The target is a DUF2218 domain-containing protein from Brevibacterium.

Target sequence: MTEDNAAVAQTPETPTSPVNHHIPHTVESRALVPTERPGRYGKQLAAHMGRKVPATWDEVTQTGVITFFDEAARARLAATDDGLDMTMTAIDAAALDRFEWVLGIHLIRFGAREDMECHWIRSDGAPGTSQTPHDLEERAKEKAAQKEAAQQQES

Starting nanobody, numbered sequentially along the chain: QVQLQESGGGLVQAGGSLRLSCAASGSDGEPYFEDWDRQAPGKQRELVATILMQGYKYYADSVKGRFTISRDNAKNTVYLQMNSLKPEDTAVYYCNADISGSSGDFRDYWGQGTQVTVSS

Backbone model:
Amino acid sequence: MTEDNAAVAQTPETPTSPVNHHIPHTVESRALVPTERPGRYGKQLAAHMGRKVPATWDEVTQTGVITFFDEAARARLAATDDGLDMTMTAIDAAALDRFEWVLGIHLIRFGAREDMECHWIRSDGAPGTSQTPHDLEERAKEKAAQKEAAQQQES
Amino acid sequence: QVQLQESGGGLVQAGGSLRLSCAASGSDGEPYFEDWDRQAPGKQRELVATILMQGYKYYADSVKGRFTISRDNAKNTVYLQMNSLKPEDTAVYYCNADISGSSGDFRDYWGQGTQVTVSS
Repeated sequence: MTEDNAAVAQTPETPTSPVNHHIPHTVESRALVPTERPGRYGKQLAAHMGRKVPATWDEVTQTGVITFFDEAARARLAATDDGLDMTMTAIDAAALDRFEWVLGIHLIRFGAREDMECHWIRSDGAPGTSQTPHDLEERAKEKAAQKEAAQQQES
Repeated sequence: QVQLQESGGGLVQAGGSLRLSCAASGSDGEPYFEDWDRQAPGKQRELVATILMQGYKYYADSVKGRFTISRDNAKNTVYLQMNSLKPEDTAVYYCNADISGSSGDFRDYWGQGTQVTVSS
């Protein structure tokens, strides 16, 4: 009883999460990207993302995990005979949209010589996002147009 | 050679505001992924805010509602507007950009960091 000794918690130092504010992952999507080098690209993705967010690659199992931004999304990578298999879970559909794009755009740039495309399918069967070389080309055109417009305004 | 230069750090009282800038020069590619990270003494570097090439933005819970990341594509500059600053925001702030090179490989570029000190 008195062992609490002024256990009035007026200045909690490091709350171990006053509530588990971890938001559960309620949505999922998957992409299977055909390639003859799924382990190479999976490892490359994990290593690259690991400079920004927690990421691991297991050489024995040929699988990886990437955890985005306070667990807003988590991706699991697996090298399979059919290609690189990626499964993503996230806190909501907006997070799926964003992190599908992050992984897919990096993968198709890494595999540009193979003309890779990445197409995500949501767990309810609906289409997720897609990342293609055409999308990269369109983005570059938009950026160039914006740069030219800005230069015209400066003159 | 891509270079990132942060500016705008300094000493400010709690409740104050600062705006950090990260100007990129020498870029021959487009950034897909741009971050502000911070590292307080004795702590691991943590992500503060992210802006994706398509304009999506993400914030750490500890700064959500107080910090705003933005990008001026014409100036190749990313900003972090920091309002309602708290002593626990004291850290060196680093900008980072994930830029695709001509060889199809992505490279992370980091700035040198700018000190933000929030006094109580």

All structures and changes in binding described here were predicted by computation, and none was measured.

The first design combined Y56D in CDR2 with D98G and F106W in CDR3. In the starting nanobody, Y56 lay against target R98, D98 hydrogen-bonded to target H48 and H106 and touched K52, and F106 sat among target H48, H106, R109 and F110. Predicted affinity was far lower, and no reliable binding pose emerged. Lost hydrogen bonds, a missing ring or an oversized tryptophan could each have contributed.

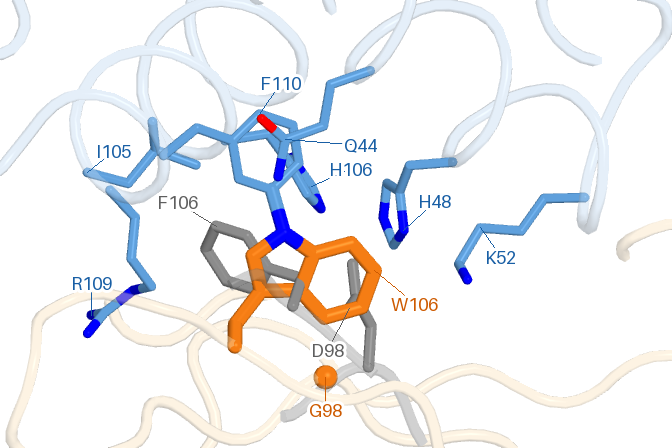
Binder substitutions F106W and D98G near target H48, K52, H106, R109 and F110, with old side chains gray, new ones orange and target residues blue. These views use one predicted model apiece and draw its polar contacts as dashes; a bond that most other predictions lack is treated as absent in the text.

Y58L replaced a CDR2 tyrosine that touched target F69, R98 and F99 and hydrogen-bonded to R98. The substitution was predicted to be damaging relative to the starting nanobody. The complex could not be modelled with confidence, but leucine has neither a flat ring nor a hydroxyl, so it probably could not reproduce those contacts.

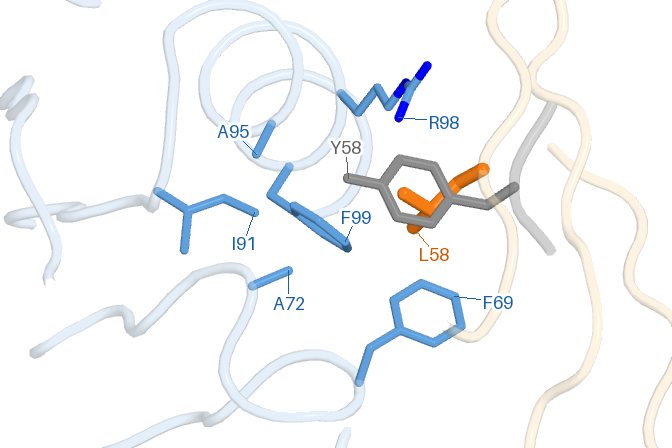
Binder Y58L beside target F69, R98 and F99.

D108Q altered a CDR3 aspartate that formed salt bridges with target R51 and K52. Predicted affinity fell sharply, and the binder's placement became uncertain. Glutamine can still form hydrogen bonds but is neutral, which suggested that this basic patch needed a negative partner.

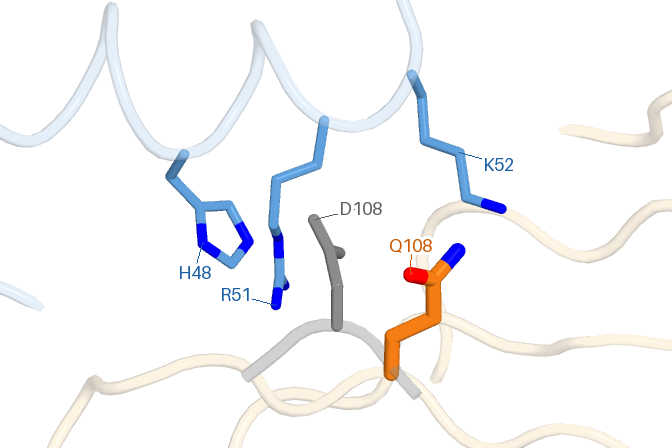
Binder D108Q with target H48, R51 and K52.

M53F changed a CDR2 methionine that rested against target W101 and R139. Predicted affinity was higher, and this design replaced the starting nanobody as the incumbent. The phenylalanine kept both contacts and also reached target V102 and I105, probably because a broad, rigid ring covered this hydrophobic helix face more fully. Elsewhere, binder Y32 gained a hydrogen bond to target R109, while binder Q54 lost contact with target W101.

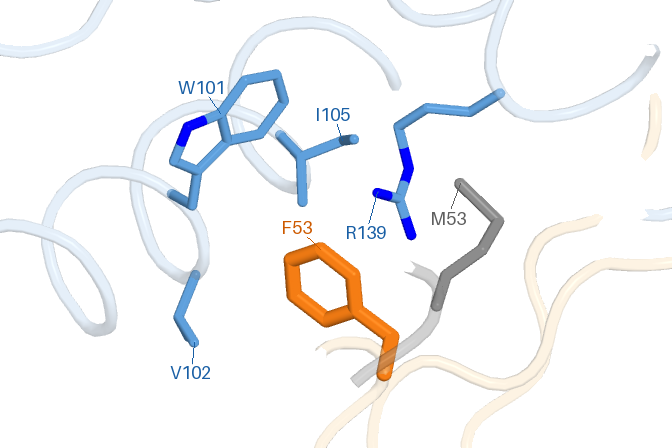
Binder M53F among target W101, V102, I105 and R139.

The next design added Y32F in CDR1 and D98E and D105G in CDR3. Binder Y32 had touched target I105, H106 and R109, hydrogen-bonding to the arginine. Binder D98 had hydrogen-bonded to target H48 and H106, and binder D105 had no consistent partner. The combination was predicted to be advantageous, and all three joined M53F in the incumbent. In a shifted pose, F32 kept contact with target I105, E98 bonded to and lay against both histidines, and G105 grazed target R109. Glutamate's reach or glycine's flexibility may have improved the fit, but no substitution could be credited alone.

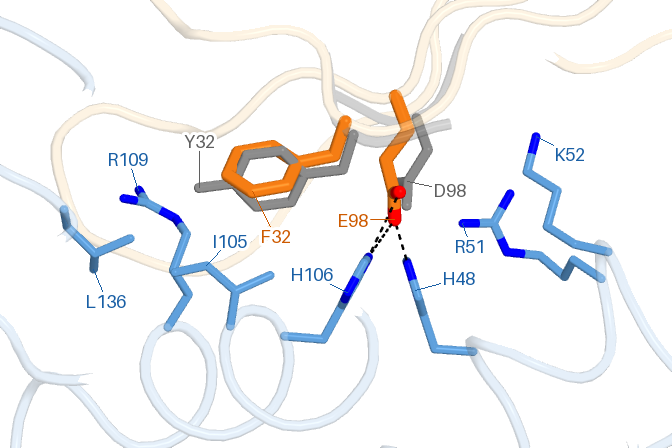
Binder D98E and Y32F with target H48, K52, I105, H106 and R109.

F33Y was paired with S100D. Binder F33, in CDR1, was surrounded by target M49, K52, F69, V102 and H106, while S100, in CDR3, touched target R109. Predicted affinity was much lower than the incumbent's. D100 made a salt bridge with R109, but Y33 retained only target K52. A hydroxyl may have been hard to accommodate in that largely nonpolar pocket, although the aspartate could also have carried a cost.

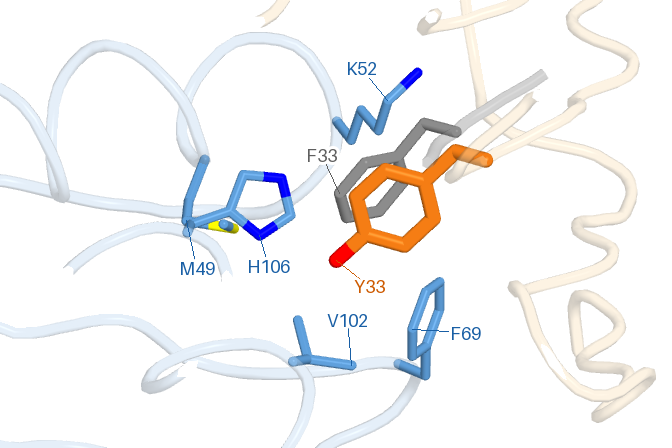
Binder F33Y with target M49, K52, F69, V102 and H106.

D28S replaced a CDR1 aspartate that formed a salt bridge with target K147. The change was predicted to be tolerated, without a gain, so the incumbent stayed. Serine found no lasting contact. The bridge was probably worth little, as is common for charge pairs exposed to water.

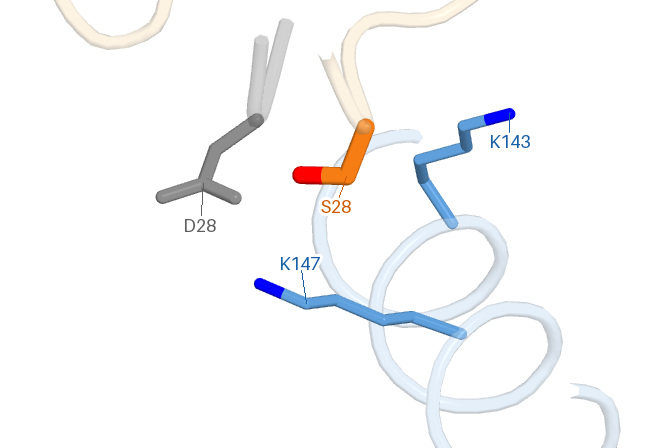
Binder D28S near target K143 and K147.

E30D, L52Q and E98Y changed one residue in each CDR. Binder E30 had formed a salt bridge with target R139, L52 had leaned on target R98, and E98 had hydrogen-bonded to target H48 and H106. Together they were predicted to be severely damaging, and no dependable pose was found. A bulky ring in place of the carboxylate at the histidines was one plausible cause, alongside a shorter acid and a lost hydrophobic side chain.

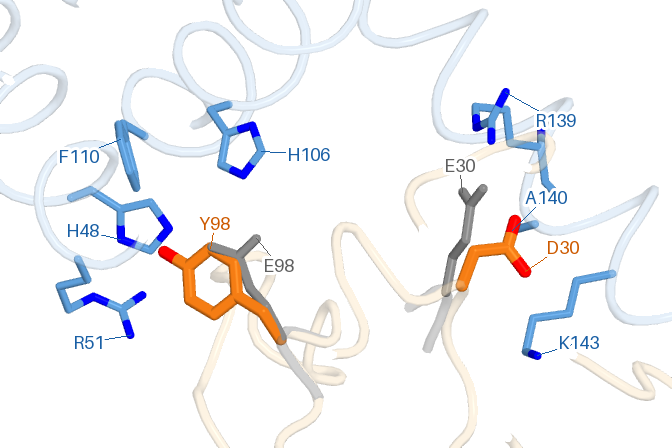
Binder E98Y and E30D, laid onto the earlier design's pose, with target H48, H106 and R139.

Another design made three CDR3 substitutions, N96D, S100K and F106W. Binder N96 had hydrogen-bonded to target K52, S100 had touched target R109, and F106 had nestled against target H106, R109 and F110. Predicted affinity dropped steeply, leaving no trustworthy structure to inspect. The lysine may have been repelled by R109. F106W had now appeared in two poorly performing designs, though never by itself.

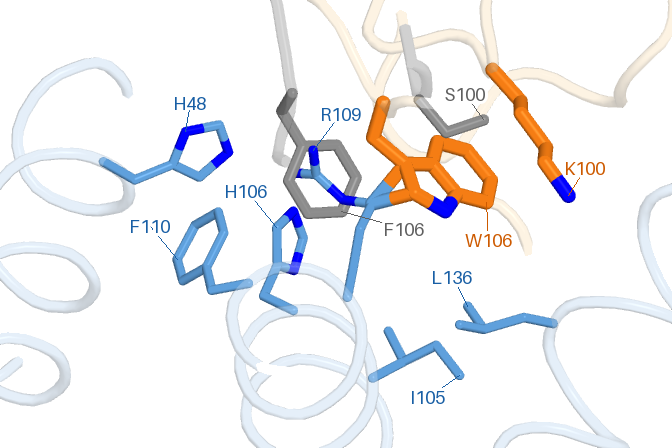
Binder F106W and S100K with target H48, H106, R109 and F110.

Y58A removed the binder ring that contacted target F69 and F99, along with the hydroxyl suited to its hydrogen bond with target R98. Predicted affinity was lower. The pose shifted and alanine touched only F69. Binder Y56 picked up target F99, but this apparently did not make up for the missing tyrosine.

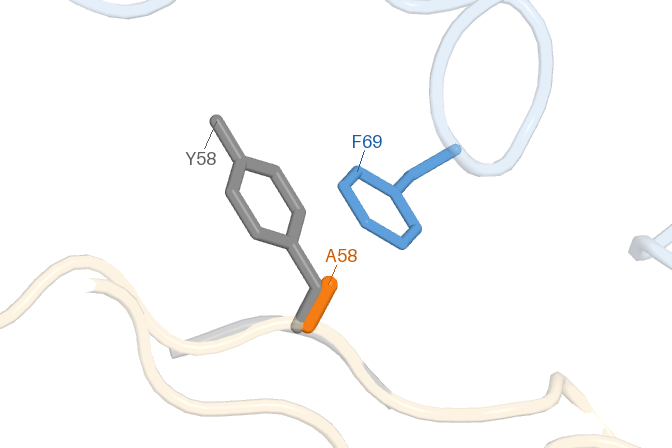
Binder Y58A beside target F69, with the old binder laid onto the new pose.

D35Q, F53L and D108W came together. Binder D35 and D108 had formed salt bridges with target K52 and R51, respectively, and F53 had covered target W101, V102 and I105. This design had far lower predicted affinity. In an altered pose, Q35 hydrogen-bonded to K52, W108 lay against R51 and K52, and L53 reached only W101. Losing the charge at 108 and the ring at 53 probably both mattered, given the earlier single substitutions there.

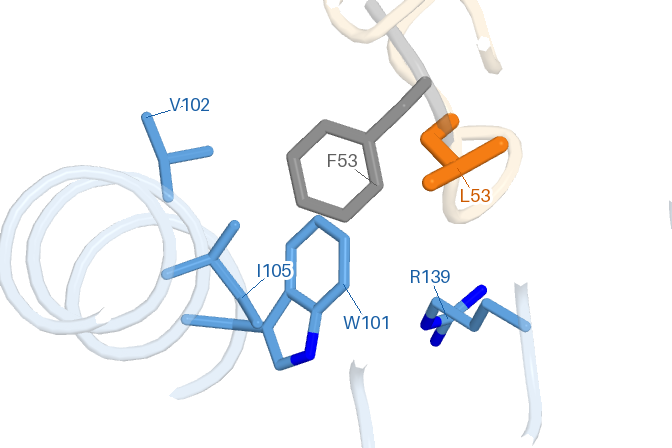
Binder F53L with target W101, V102, I105 and R139.

E30F and L52F introduced rings where the binder's glutamate had paired with target R139 and its leucine had touched target R98. The pair was predicted to be strongly damaging. F30 lay against target R139 and K143, and F52 reached target F69 and V102. However, the pose moved: binder T50 lost F69, binder F53 lost V102, and binder Q54 lost its hydrogen bond to the backbone of target R98. The larger residue at 52 may have displaced its neighbours, compounding the loss of the salt bridge.

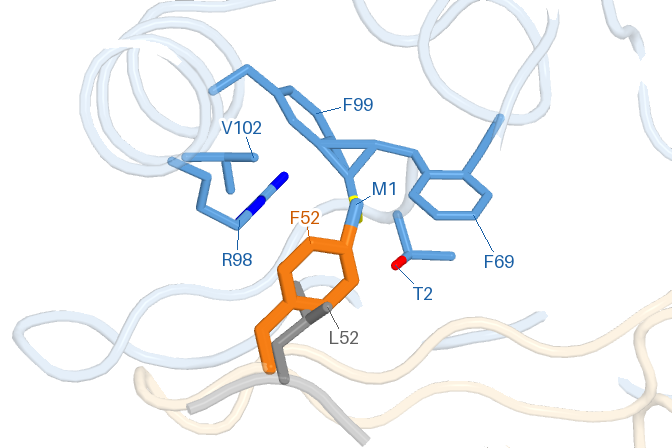
Binder L52F with target F69, R98, F99 and V102.

F32R was combined with G104S and F106M. Binder F32 had contacted target I105, G104 had brushed target R109, and F106 had met target H106, R109 and F110. Predicted affinity declined. R32 still touched I105 but brought positive charge near target R109 and R139, S104 had no stable contact, and M106 kept only H106. Both repulsion and reduced aromatic packing were plausible reasons.

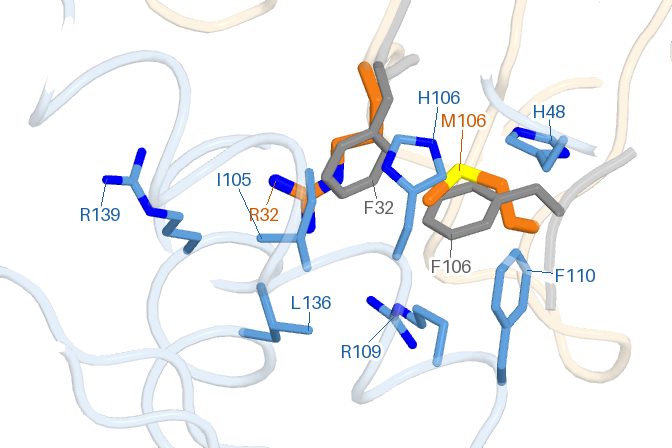
Binder F106M and F32R with target I105, H106, R109, F110 and R139.

D35N neutralized the CDR1 aspartate that lay against target K52 and formed a salt bridge with it. Predicted affinity was about the same, and the incumbent was retained. N35 made no persistent contact, and binder N96 lost its hydrogen bond to K52. Binder D108 gained a salt bridge to that lysine and binder E98 came against it, so neighbouring acids may have compensated.

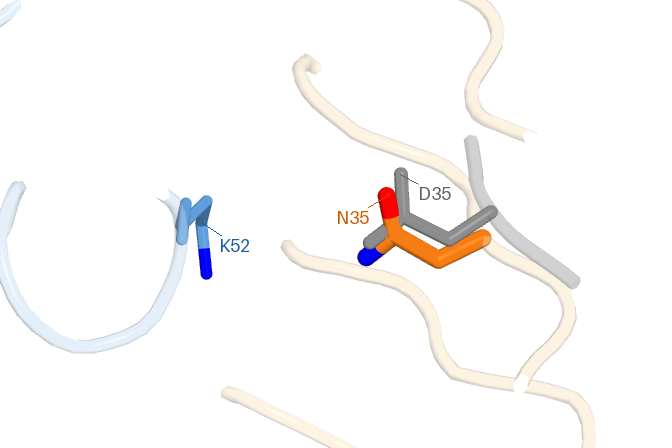
Binder D35N beside target K52.

D108E lengthened the binder acid that paired with target R51. It was predicted to be tolerated, with no clear benefit, and was not carried forward. Glutamate preserved the salt bridge despite a shift in pose. Set beside D108Q, this suggested that charge mattered more here than exact length.

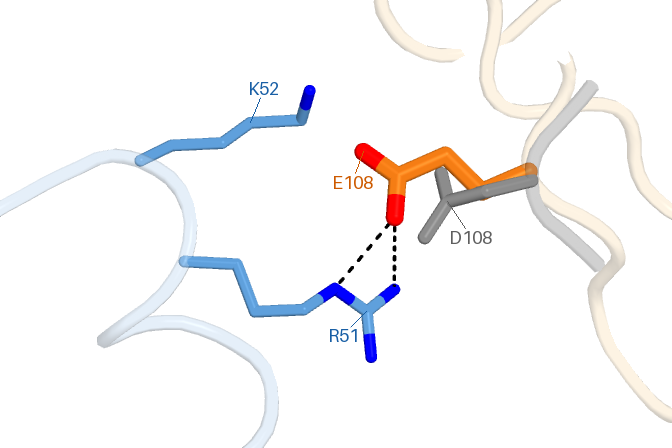
Binder D108E with target R51 and K52.

Y58K put a flexible, positive side chain where the binder's tyrosine had touched target F69 and F99 and hydrogen-bonded to target R98. The result was lower predicted affinity. Lysine kept only F69, and the binder settled differently. Leucine, alanine and lysine had all fallen short, consistent with a need for tyrosine's ring, its hydroxyl or both.

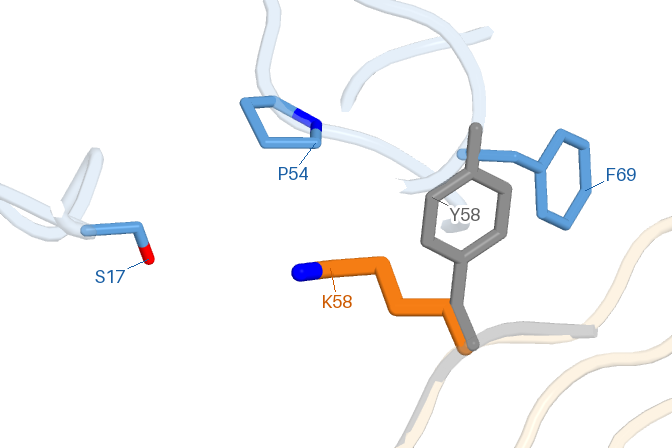
Binder Y58K with target S17, P54 and F69, the old binder laid onto the new pose.

Y56F took the hydroxyl from a CDR2 tyrosine that rested on target R98. This was predicted to be damaging. F56 kept R98 and added target F99, but binder F53 lost target V102 and binder Q54 lost its bond to the R98 backbone. The hydroxyl may have helped position the loop, though its own contacts did not explain the result.

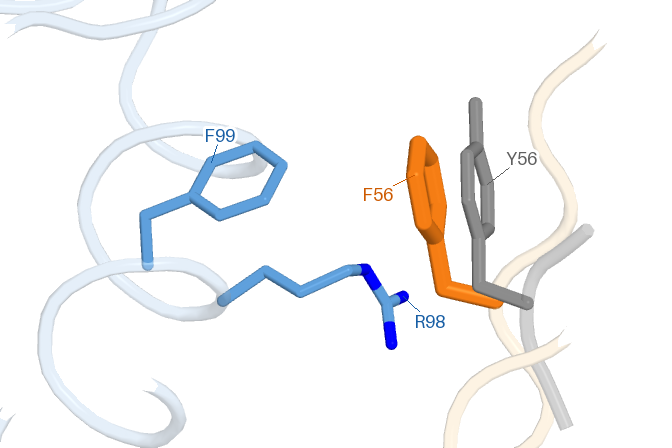
Binder Y56F beside target R98 and F99.

K57A in CDR2 was paired with S100G in CDR3. Binder K57 had no regular contact with the target, while S100 touched target R109. Predicted affinity rose, and this design became the incumbent. A57 likewise had no regular contact, G100 only skimmed R109, and binder D35 no longer lay closely against target K52. The contacts offered no clear explanation. Less positive charge facing a basic site, or a more flexible CDR3, might have helped.

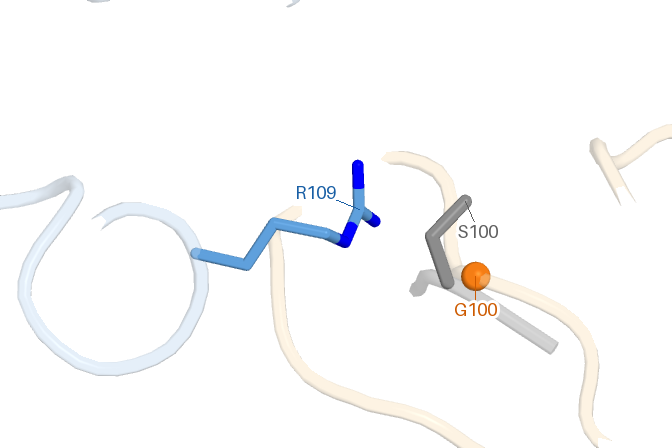
Binder S100G beside target R109.

That design was the best overall, with far higher predicted affinity than the starting nanobody. It carried Y32F, M53F, K57A, D98E, S100G and D105G.

Final sequence: QVQLQESGGGLVQAGGSLRLSCAASGSDGEPFFEDWDRQAPGKQRELVATILFQGYAYYADSVKGRFTISRDNAKNTVYLQMNSLKPEDTAVYYCNAEIGGSSGGFRDYWGQGTQVTVSS

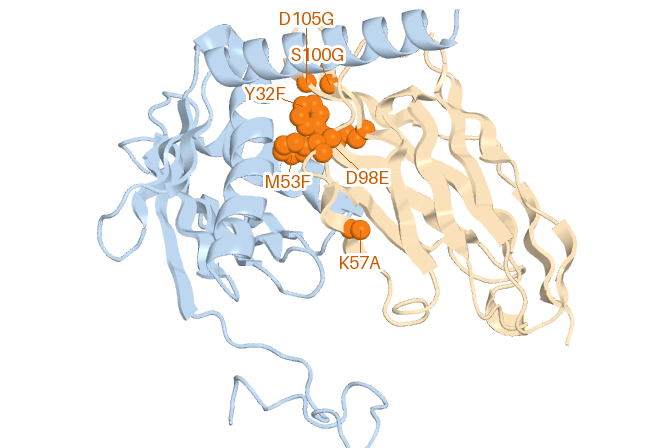
The whole final complex, with the target pale blue, the binder pale orange and the side chains that differ from the start as orange spheres.

The predictions favored a binder that laid aromatic rings on the target's hydrophobic patches and met nearby basic residues with acids. The clearest gain was phenylalanine at binder position 53, against target W101, V102 and I105. Tyrosine was preferred at binder positions 56 and 58, around target F69, R98 and F99, and position 108 needed an acid of either length facing target R51. Evidence from combined substitutions, and so less certain, supported phenylalanines at binder positions 32, 33 and 106, leucine at 52, an acid at 98 for target H48 and H106, and glycines at 100 and 105 near target R109.

The charges on binder D28 and D35 could each be given up at little predicted cost. What the predictions disfavored was neutralizing position 108, replacing either CDR2 tyrosine, and designs that placed positive charge near target R109 or enlarged the side chains at binder positions 33, 52 or 106.